Nanobody mutations at the surface of a Terrabacteria cupin

A loop proline is the landmark of this site on the target, a cupin from the Terrabacteria group. Nothing here is measured: every structure and every effect on binding is a model's prediction.

Target sequence: MPVNKREDRPLTQMMVGVQRRTMLWGNSMLLAEIHIEPGGEVPLHDHPYEQIGYCIEGTFDFDIGEETHHIEAGGSWVVPSNVPHRAVATSKCFLVEVWSPARDDYKN

Starting nanobody (VHH): QVQLVESGGGLVQPGGSLRLSCAASGFTFSDALMNWYRQVPGQGLEWVTSIYPSGGTEYADSVKGRFTVSRDNPKSTVSLQMNSLKPEDTGVYYCMAVIIGRRTPAHWGQGTQVTVSS

Predicted starting complex, target first:
């Protein structure tokens, strides 16, 4: 289906304080909501997917490569393929992120 | 160097109250986001409440109106007043600190047990 509603998609615990709701995917891209409780952390990691995001609500510290960025609501980012990145929520966060290619481990 | 020590847990009847405390050392307390998380039996850790350096607070829906978080910056302590306790509140409560704007990991205490049972 080309459209989805959030009430029809499961919320999945990714790690302590971090949940993902995969909304939909096409051939080339996957879109998900990321919810992070205050103090929640997505540990430093990398992957072959390019990742673009937008902060709907909240603030977090975002390490991309060697730089640390403070992201607020309305902020956006790109993480190129295989670049290490880490996020720590400094308030309750609601993010929307897209990965390309569509990452298979998030298709549920 | 960084230490967080929780205290005040115990056994209490449903409808009762407890006050948890978290004593912090080894960092500039006034710069830290302070959090309470809990480990519910058979589930993962869940967020309970947070208090910002500004004094602003946020609460999980399940505890709003029953729990109150506060901080005392001169004493480097965070407190959690838990009222109208329910069996569902049973778990190990952890204090956690994040120093905003730093590349340091979150710092966790060892936890204090809260048991709400008849």
């Amino acid at each position: 289906m080309p459209v989805n509603k959030r009430e029809d998609r499961p919320l999945t615990q990714m790690m302590v304080g971090v949940q993902r709701r995969t909304m939909l995917w096409g051939n080339s891209m996957l879109l998900a909501e990321i919810h992070i409780e205050p103090g929640g952390e997505v540990p430093l990691h990398d992957h072959p997917y390019e990742q673009i995001g937008y902060c709907i609500e909240g603030t977090f510290d975002f390490d991309i490569g060697e730089e640390t960025h403070h992201i607020e609501a309305g902020g956006s980012w790109v993480v190129p393929s295989n670049v290490p990145h880490r996020a720590v929520a400094t308030s309750k966060c609601f993010l929307v992120e897209v990965w390309s290619p569509a990452r298979d481990d998030y298709k549920n | 160097q960084v230490q967080l020590v929780e205290s005040g847990g115990g056994l209490v009847q449903p409808g009762g109250s407890l006050r948890l405390s978290c004593a912090a050392s080894g960092f500039t307390f006034s710069d830290a986001l302070m959090n309470w998380y809990r480990q519910v039996p058979g589930q993962g850790l869940e967020w309970v409440t947070s208090i910002y350096p500004s004094g602003g607070t946020e609460y999980a829906d399940s505890v709003k109106g029953r729990f109150t978080v506060s901080r005392d910056n001169p004493k480097s302590t965070v407190s959690l007043q838990m009222n109208s306790l329910k069996p569902e509140d049973t778990g190990v409560y952890y204090c956690m600190a994040v120093i905003i704007g730093r590349r340091t990991p979150a710092h966790w205490g060892q936890g204090t047990q809260v048991t709400v049972s008849s």

Numbering runs sequentially along each chain, not by an antibody scheme. The proline, target P38, is cradled by binder L33, Y37, W47 and S50, while CDR3 reaches across neighbouring strands toward the acidic target D63. The starting design is the first lead, and each candidate is built on the current lead and compared with it.

Candidate 1. S50T+G101R is modelled, and the verdict is detrimental. Binder S50 in CDR2 rests against target P38, and G101 in CDR3 grazes target D61. Threonine adds a methyl group beside the proline, and arginine adds a long, charged chain. No reliable pose emerges, and neither mutation can be blamed individually.

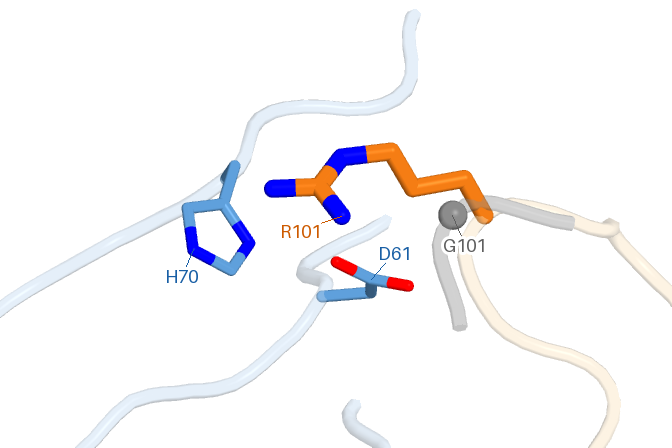
G101R near target D61 and H70, with the old side chain gray, the new one orange and target residues blue. The close-ups each come from a single predicted structure, whose polar contacts are dashed; a bond that most other predictions lack is treated as absent in the text.

Candidate 2. N35F+R103H on the target: a probable large impairment. Binder N35 in CDR1 lies at the edge of target P38 and G39. R103 in CDR3 forms a salt bridge with target D63 and hydrogen bonds to T68 and the backbone of G65 and E66. Histidine is shorter and mostly neutral, and phenylalanine may crowd the loop, so either could explain why the model cannot place this variant.

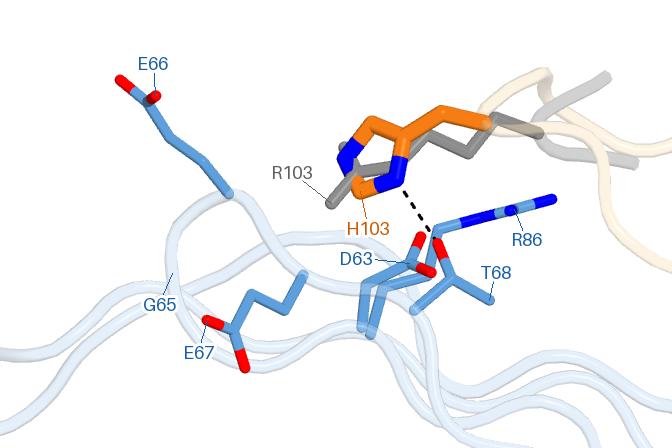
R103H with target D63, G65, E66 and T68.

Candidate 3. G101T likely makes the nanobody a much looser binder than the current lead. The glycine has only a marginal contact with target D61, so lost contacts do not explain the uncertain pose. A side chain branched next to the backbone may suit this bend of CDR3 poorly.

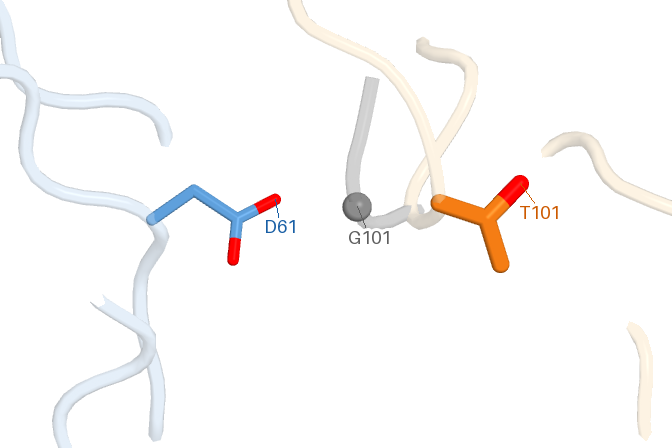
G101T beside target D61.

Candidate 4. With S50N+G101D, the complex is expected to form far less readily. Asparagine puts a larger polar group where binder S50 meets target P38, and aspartate brings negative charge near target D61. Crowding and repulsion are both plausible, but there is no dependable pose to tell them apart.

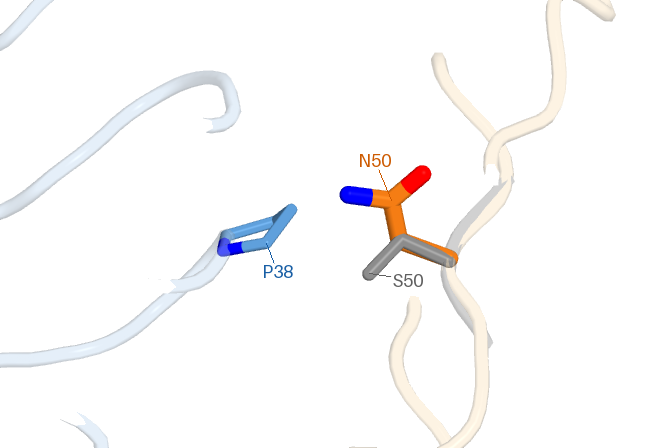
S50N beside target P38, overlaid on the earlier design's pose.

Candidate 5. Against the target, R103W is predicted to perform far worse than the current lead. Tryptophan cannot pair with the charge of target D63 or reproduce arginine's spread of hydrogen bonds, and the model finds no convincing complex. As a lone mutation, it suggests that this patch needs a flexible hydrogen-bond donor more than aromatic bulk.

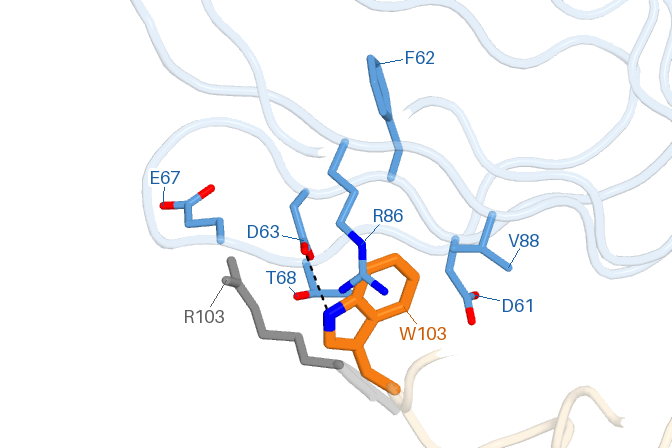
R103W with target D63, E67, T68 and R86.

Candidate 6. The computed verdict on A106P is beneficial. Binder A106 in CDR3 only brushes target E41, whereas proline packs against that strand residue. The ring adds contact surface and may also hold the loop in a useful shape. This becomes the current lead.

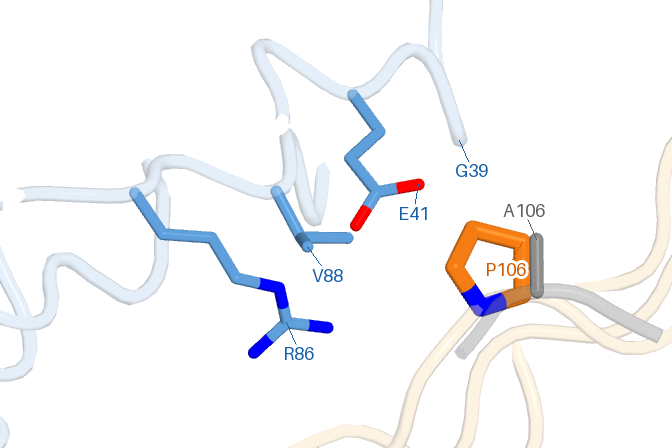
A106P with target G39, E41, R86 and V88.

Candidate 7. S50R+R103L on the target: probably a severe impairment. In the current lead, binder R103 lies against target T68 and hydrogen bonds to it, a bond leucine's side chain cannot make. Arginine at 50 is also far bulkier than the serine next to target P38. The variant has no trustworthy pose, and both mutations are suspects.

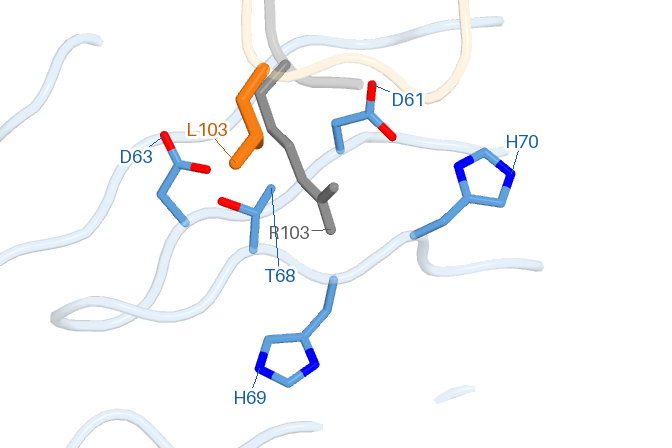
R103L with target D63, T68 and H70, overlaid on the earlier design's pose.

Candidate 8. E58L is predicted to make the nanobody bind much more loosely. Binder E58 in CDR2 only skirts target P38 and K92, yet the model cannot settle on a complex without it. Negative charge near the lysine may matter, though such faint contacts hardly account for so large an effect.

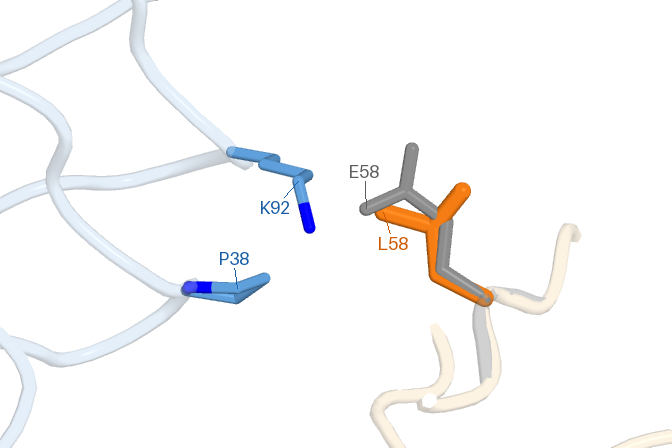
E58L near target P38 and K92, overlaid on the earlier design's pose.

Candidate 9. If the binder takes L33Y+R103Y, its complex is expected to form much less readily. Binder L33 in CDR1 touches target P38 and T90, and R103 bonds to target T68. Both become larger rings, and the pose is unresolved. The earlier tryptophan result makes losing the arginine a plausible cause, leaving the effect of Y33 unknown.

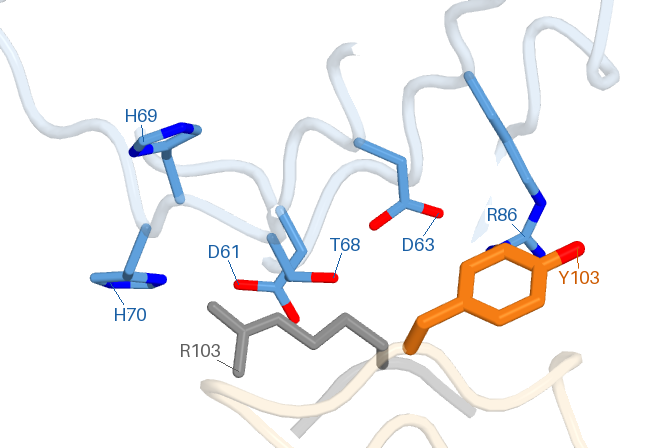
R103Y with target D61, D63, T68 and H70.

Candidate 10. G101R+P106R performs on par with the current lead in the model. Binder R106 packs against target E41 and V88, forms a salt bridge with E41 and hydrogen bonds to the G39 backbone, while R101 finds no lasting partner. Binder Y52 and E58 settle onto target P38, and P105 onto V88. However, binder Y37 loses its bond to the P38 backbone and V98 leaves target G39. Gains and losses appear to cancel, and the lead is unchanged.

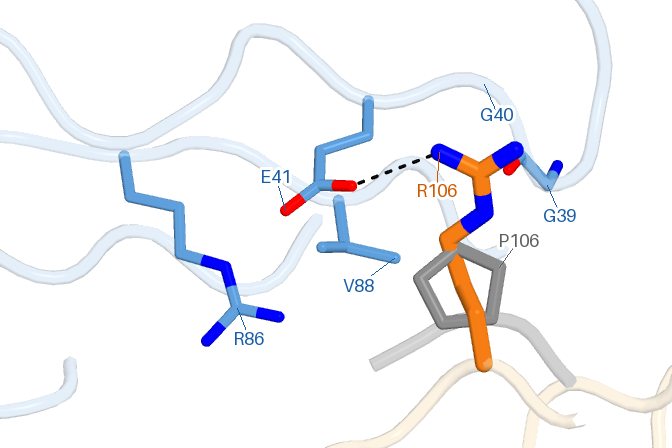
P106R with target G39, E41 and V88.

Candidate 11. Modelling E58D+G101R gives a beneficial verdict. Binder R101 now makes a backbone hydrogen bond to target D61, lies against H70 and forms a salt bridge with E72, a good match for this acidic surface. D58 keeps its negative charge but has no persistent target contact. The new contacts point to the arginine, though it brought no net gain in its earlier pairings and is never tested alone. Both mutations enter the lead.

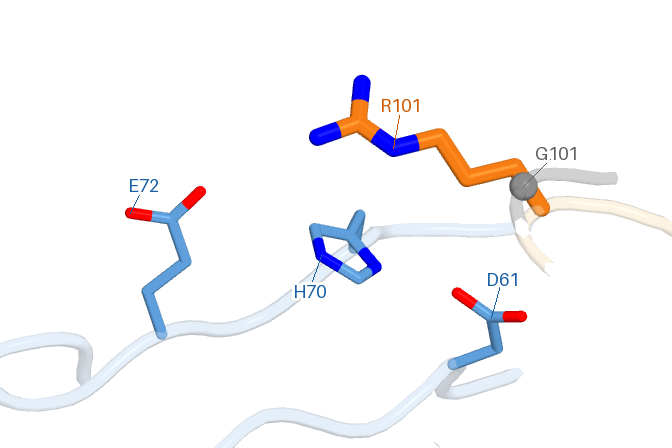
G101R with target D61, H70 and E72.

Candidate 12. L33Y+R102S on the target: a probable improvement. Binder Y33 keeps leucine's contact with target T90 but not with P38, and CDR3 position 102 only skims target D61 before and after. The loop shifts: binder I100 moves from target T90 to H70, R101 moves from H70 to T68, and R103 gains a bond to the E67 backbone while losing its D63 salt bridge. This resettling may be the benefit, but it cannot be assigned to one mutation. Both are carried forward.

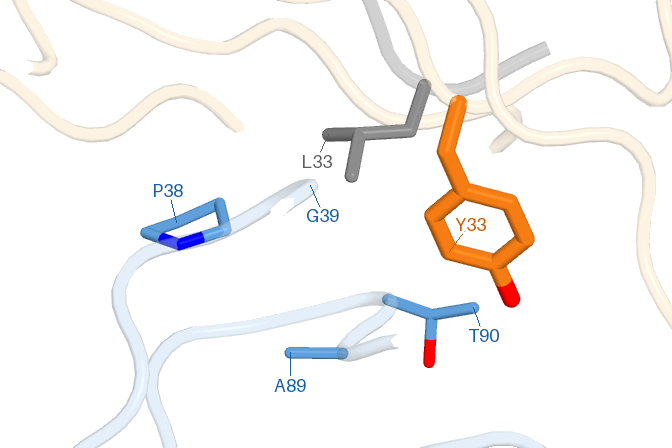
L33Y with target P38, G39, A89 and T90.

Candidate 13. Y33W likely makes the nanobody a far looser binder than the current lead. Binder Y33 rests on target T90, and with tryptophan no clear pose is found. The space seems to admit leucine or tyrosine but perhaps not a wider double ring.

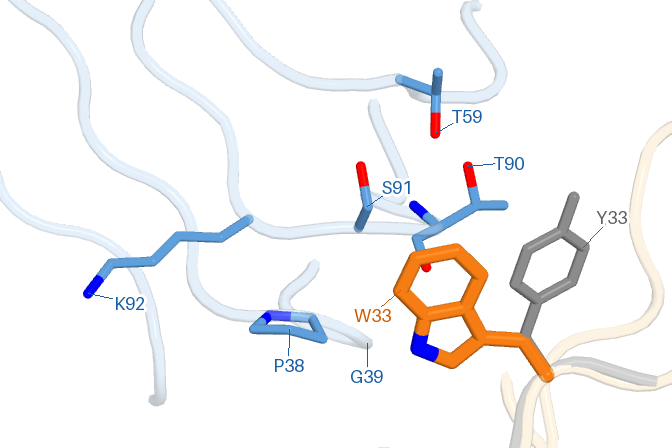
Y33W with target P38, T90 and S91, overlaid on the earlier design's pose.

Candidate 14. With R103Y alone, the complex is predicted to form far less readily. Binder R103 here lies along target D63 and E66, hydrogen bonds to T68 and the backbone of G65, E66 and E67, and uses its own backbone to bond with R86. A rigid ring with one hydroxyl probably cannot serve that network, and the model fails to place the variant. This mutation could by itself account for candidate 9.

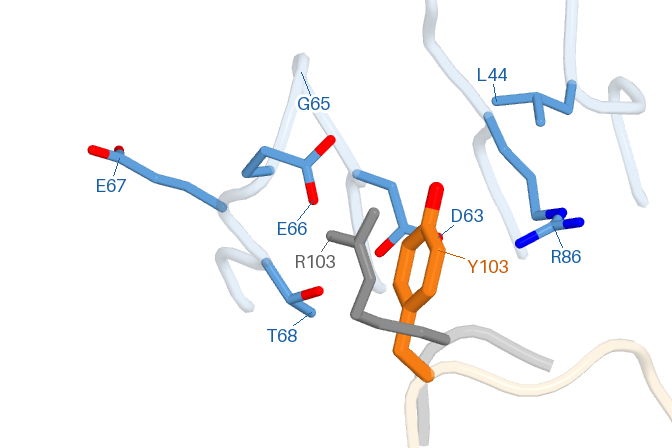
R103Y with target D63, G65, E66, E67, T68 and R86, overlaid on the earlier design's pose.

Candidate 15. Against the target, P105K is expected to perform much worse than the current lead. Binder P105 in CDR3 makes only glancing contact with target E41 and R86, which does little to explain the loss of a defined pose. Lysine may loosen a loop that proline braces, or be repelled by R86.

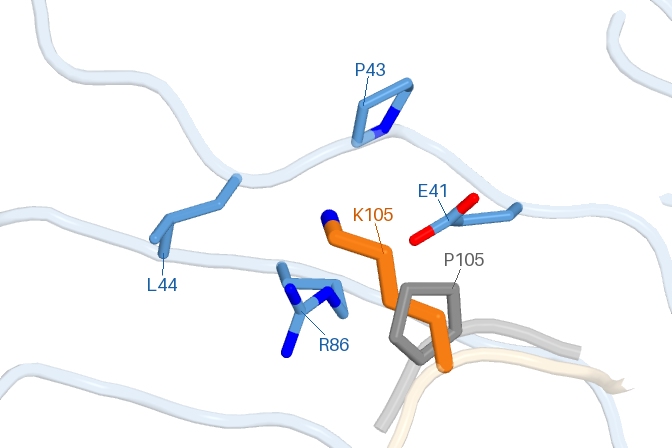
P105K near target E41 and R86, overlaid on the earlier design's pose.

Candidate 16. The computed verdict on Y33F+N35R is strongly detrimental. Phenylalanine removes the hydroxyl from the binder ring on target T90, and arginine replaces the small N35 beside target P38 and G39. No credible pose results. Crowding at 35 would fit candidate 2 as well, but neither candidate isolates that position.

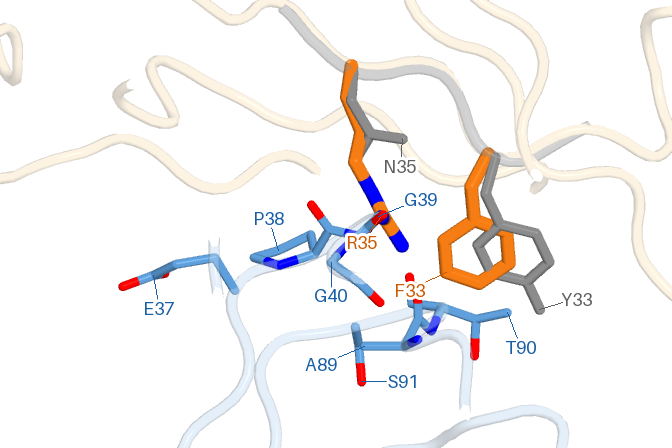
Y33F+N35R with target P38, G39 and T90, overlaid on the earlier design's pose.

Candidate 17. I100P on the target: a probable improvement. Binder I100 in CDR3 packs against target H70, while proline gives that up and only grazes D61. These contacts do not explain the gain, which may come from a stiffer loop. In the resulting model, binder R103 regains its salt bridge with target D63. The mutation is kept.

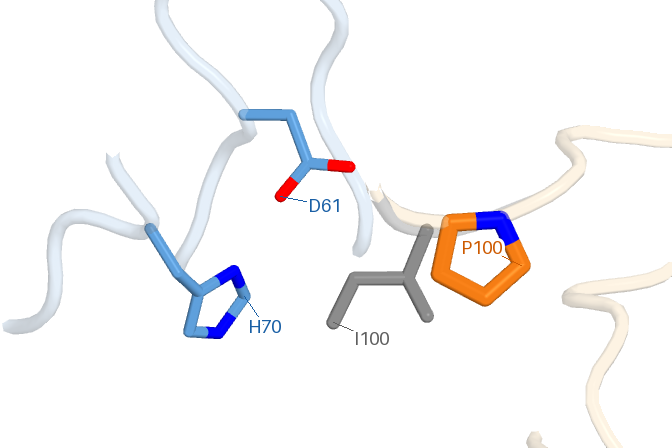
I100P near target D61 and H70.

The best design is candidate 17, which carries L33Y+E58D+I100P+G101R+R102S+A106P. It is predicted to bind far better than the start, with a confidently modelled interface.

Final sequence: QVQLVESGGGLVQPGGSLRLSCAASGFTFSDAYMNWYRQVPGQGLEWVTSIYPSGGTDYADSVKGRFTVSRDNPKSTVSLQMNSLKPEDTGVYYCMAVIPRSRTPPHWGQGTQVTVSS

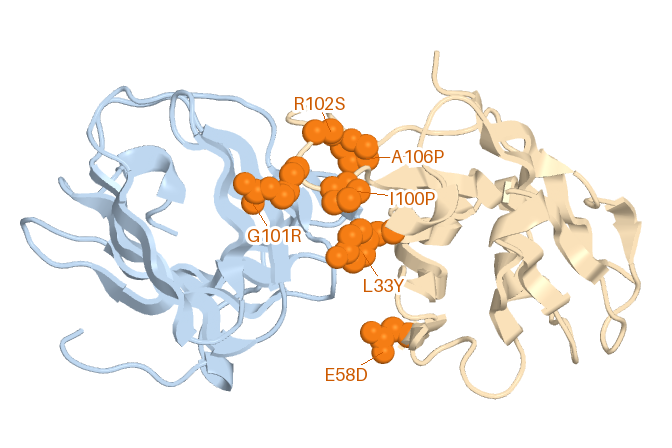
The final complex, with the target pale blue, the binder pale orange and the side chains that differ from the start as orange spheres.

The predictions favor a binder that wraps the target's proline loop and meets its acidic strands with arginine. Binder Y37, W47 and a small S50 surround target P38, with Y37 and L45 covering V16. Binder M96 and V98 supply nonpolar contact over target G39, while Y33 and Y52 rest on T90 and S91. Arginine at binder 103 is the clearest requirement, engaging target D63, T68 and the backbone between them, and every variant replacing it fares far worse. R101 adds bonds to target D61 and T68, although its value depends on the accompanying mutations.

Prolines at binder 100, 105 and 106 are favored, probably for loop shape and, at 106, for packing on target E41 and V88. An acidic residue is preferred at 58. The predictions advise against tryptophan at 33, leucine at 58, threonine at 101 and lysine at 105. Larger side chains at 35 and 50 also look risky, though that evidence comes only from paired mutations.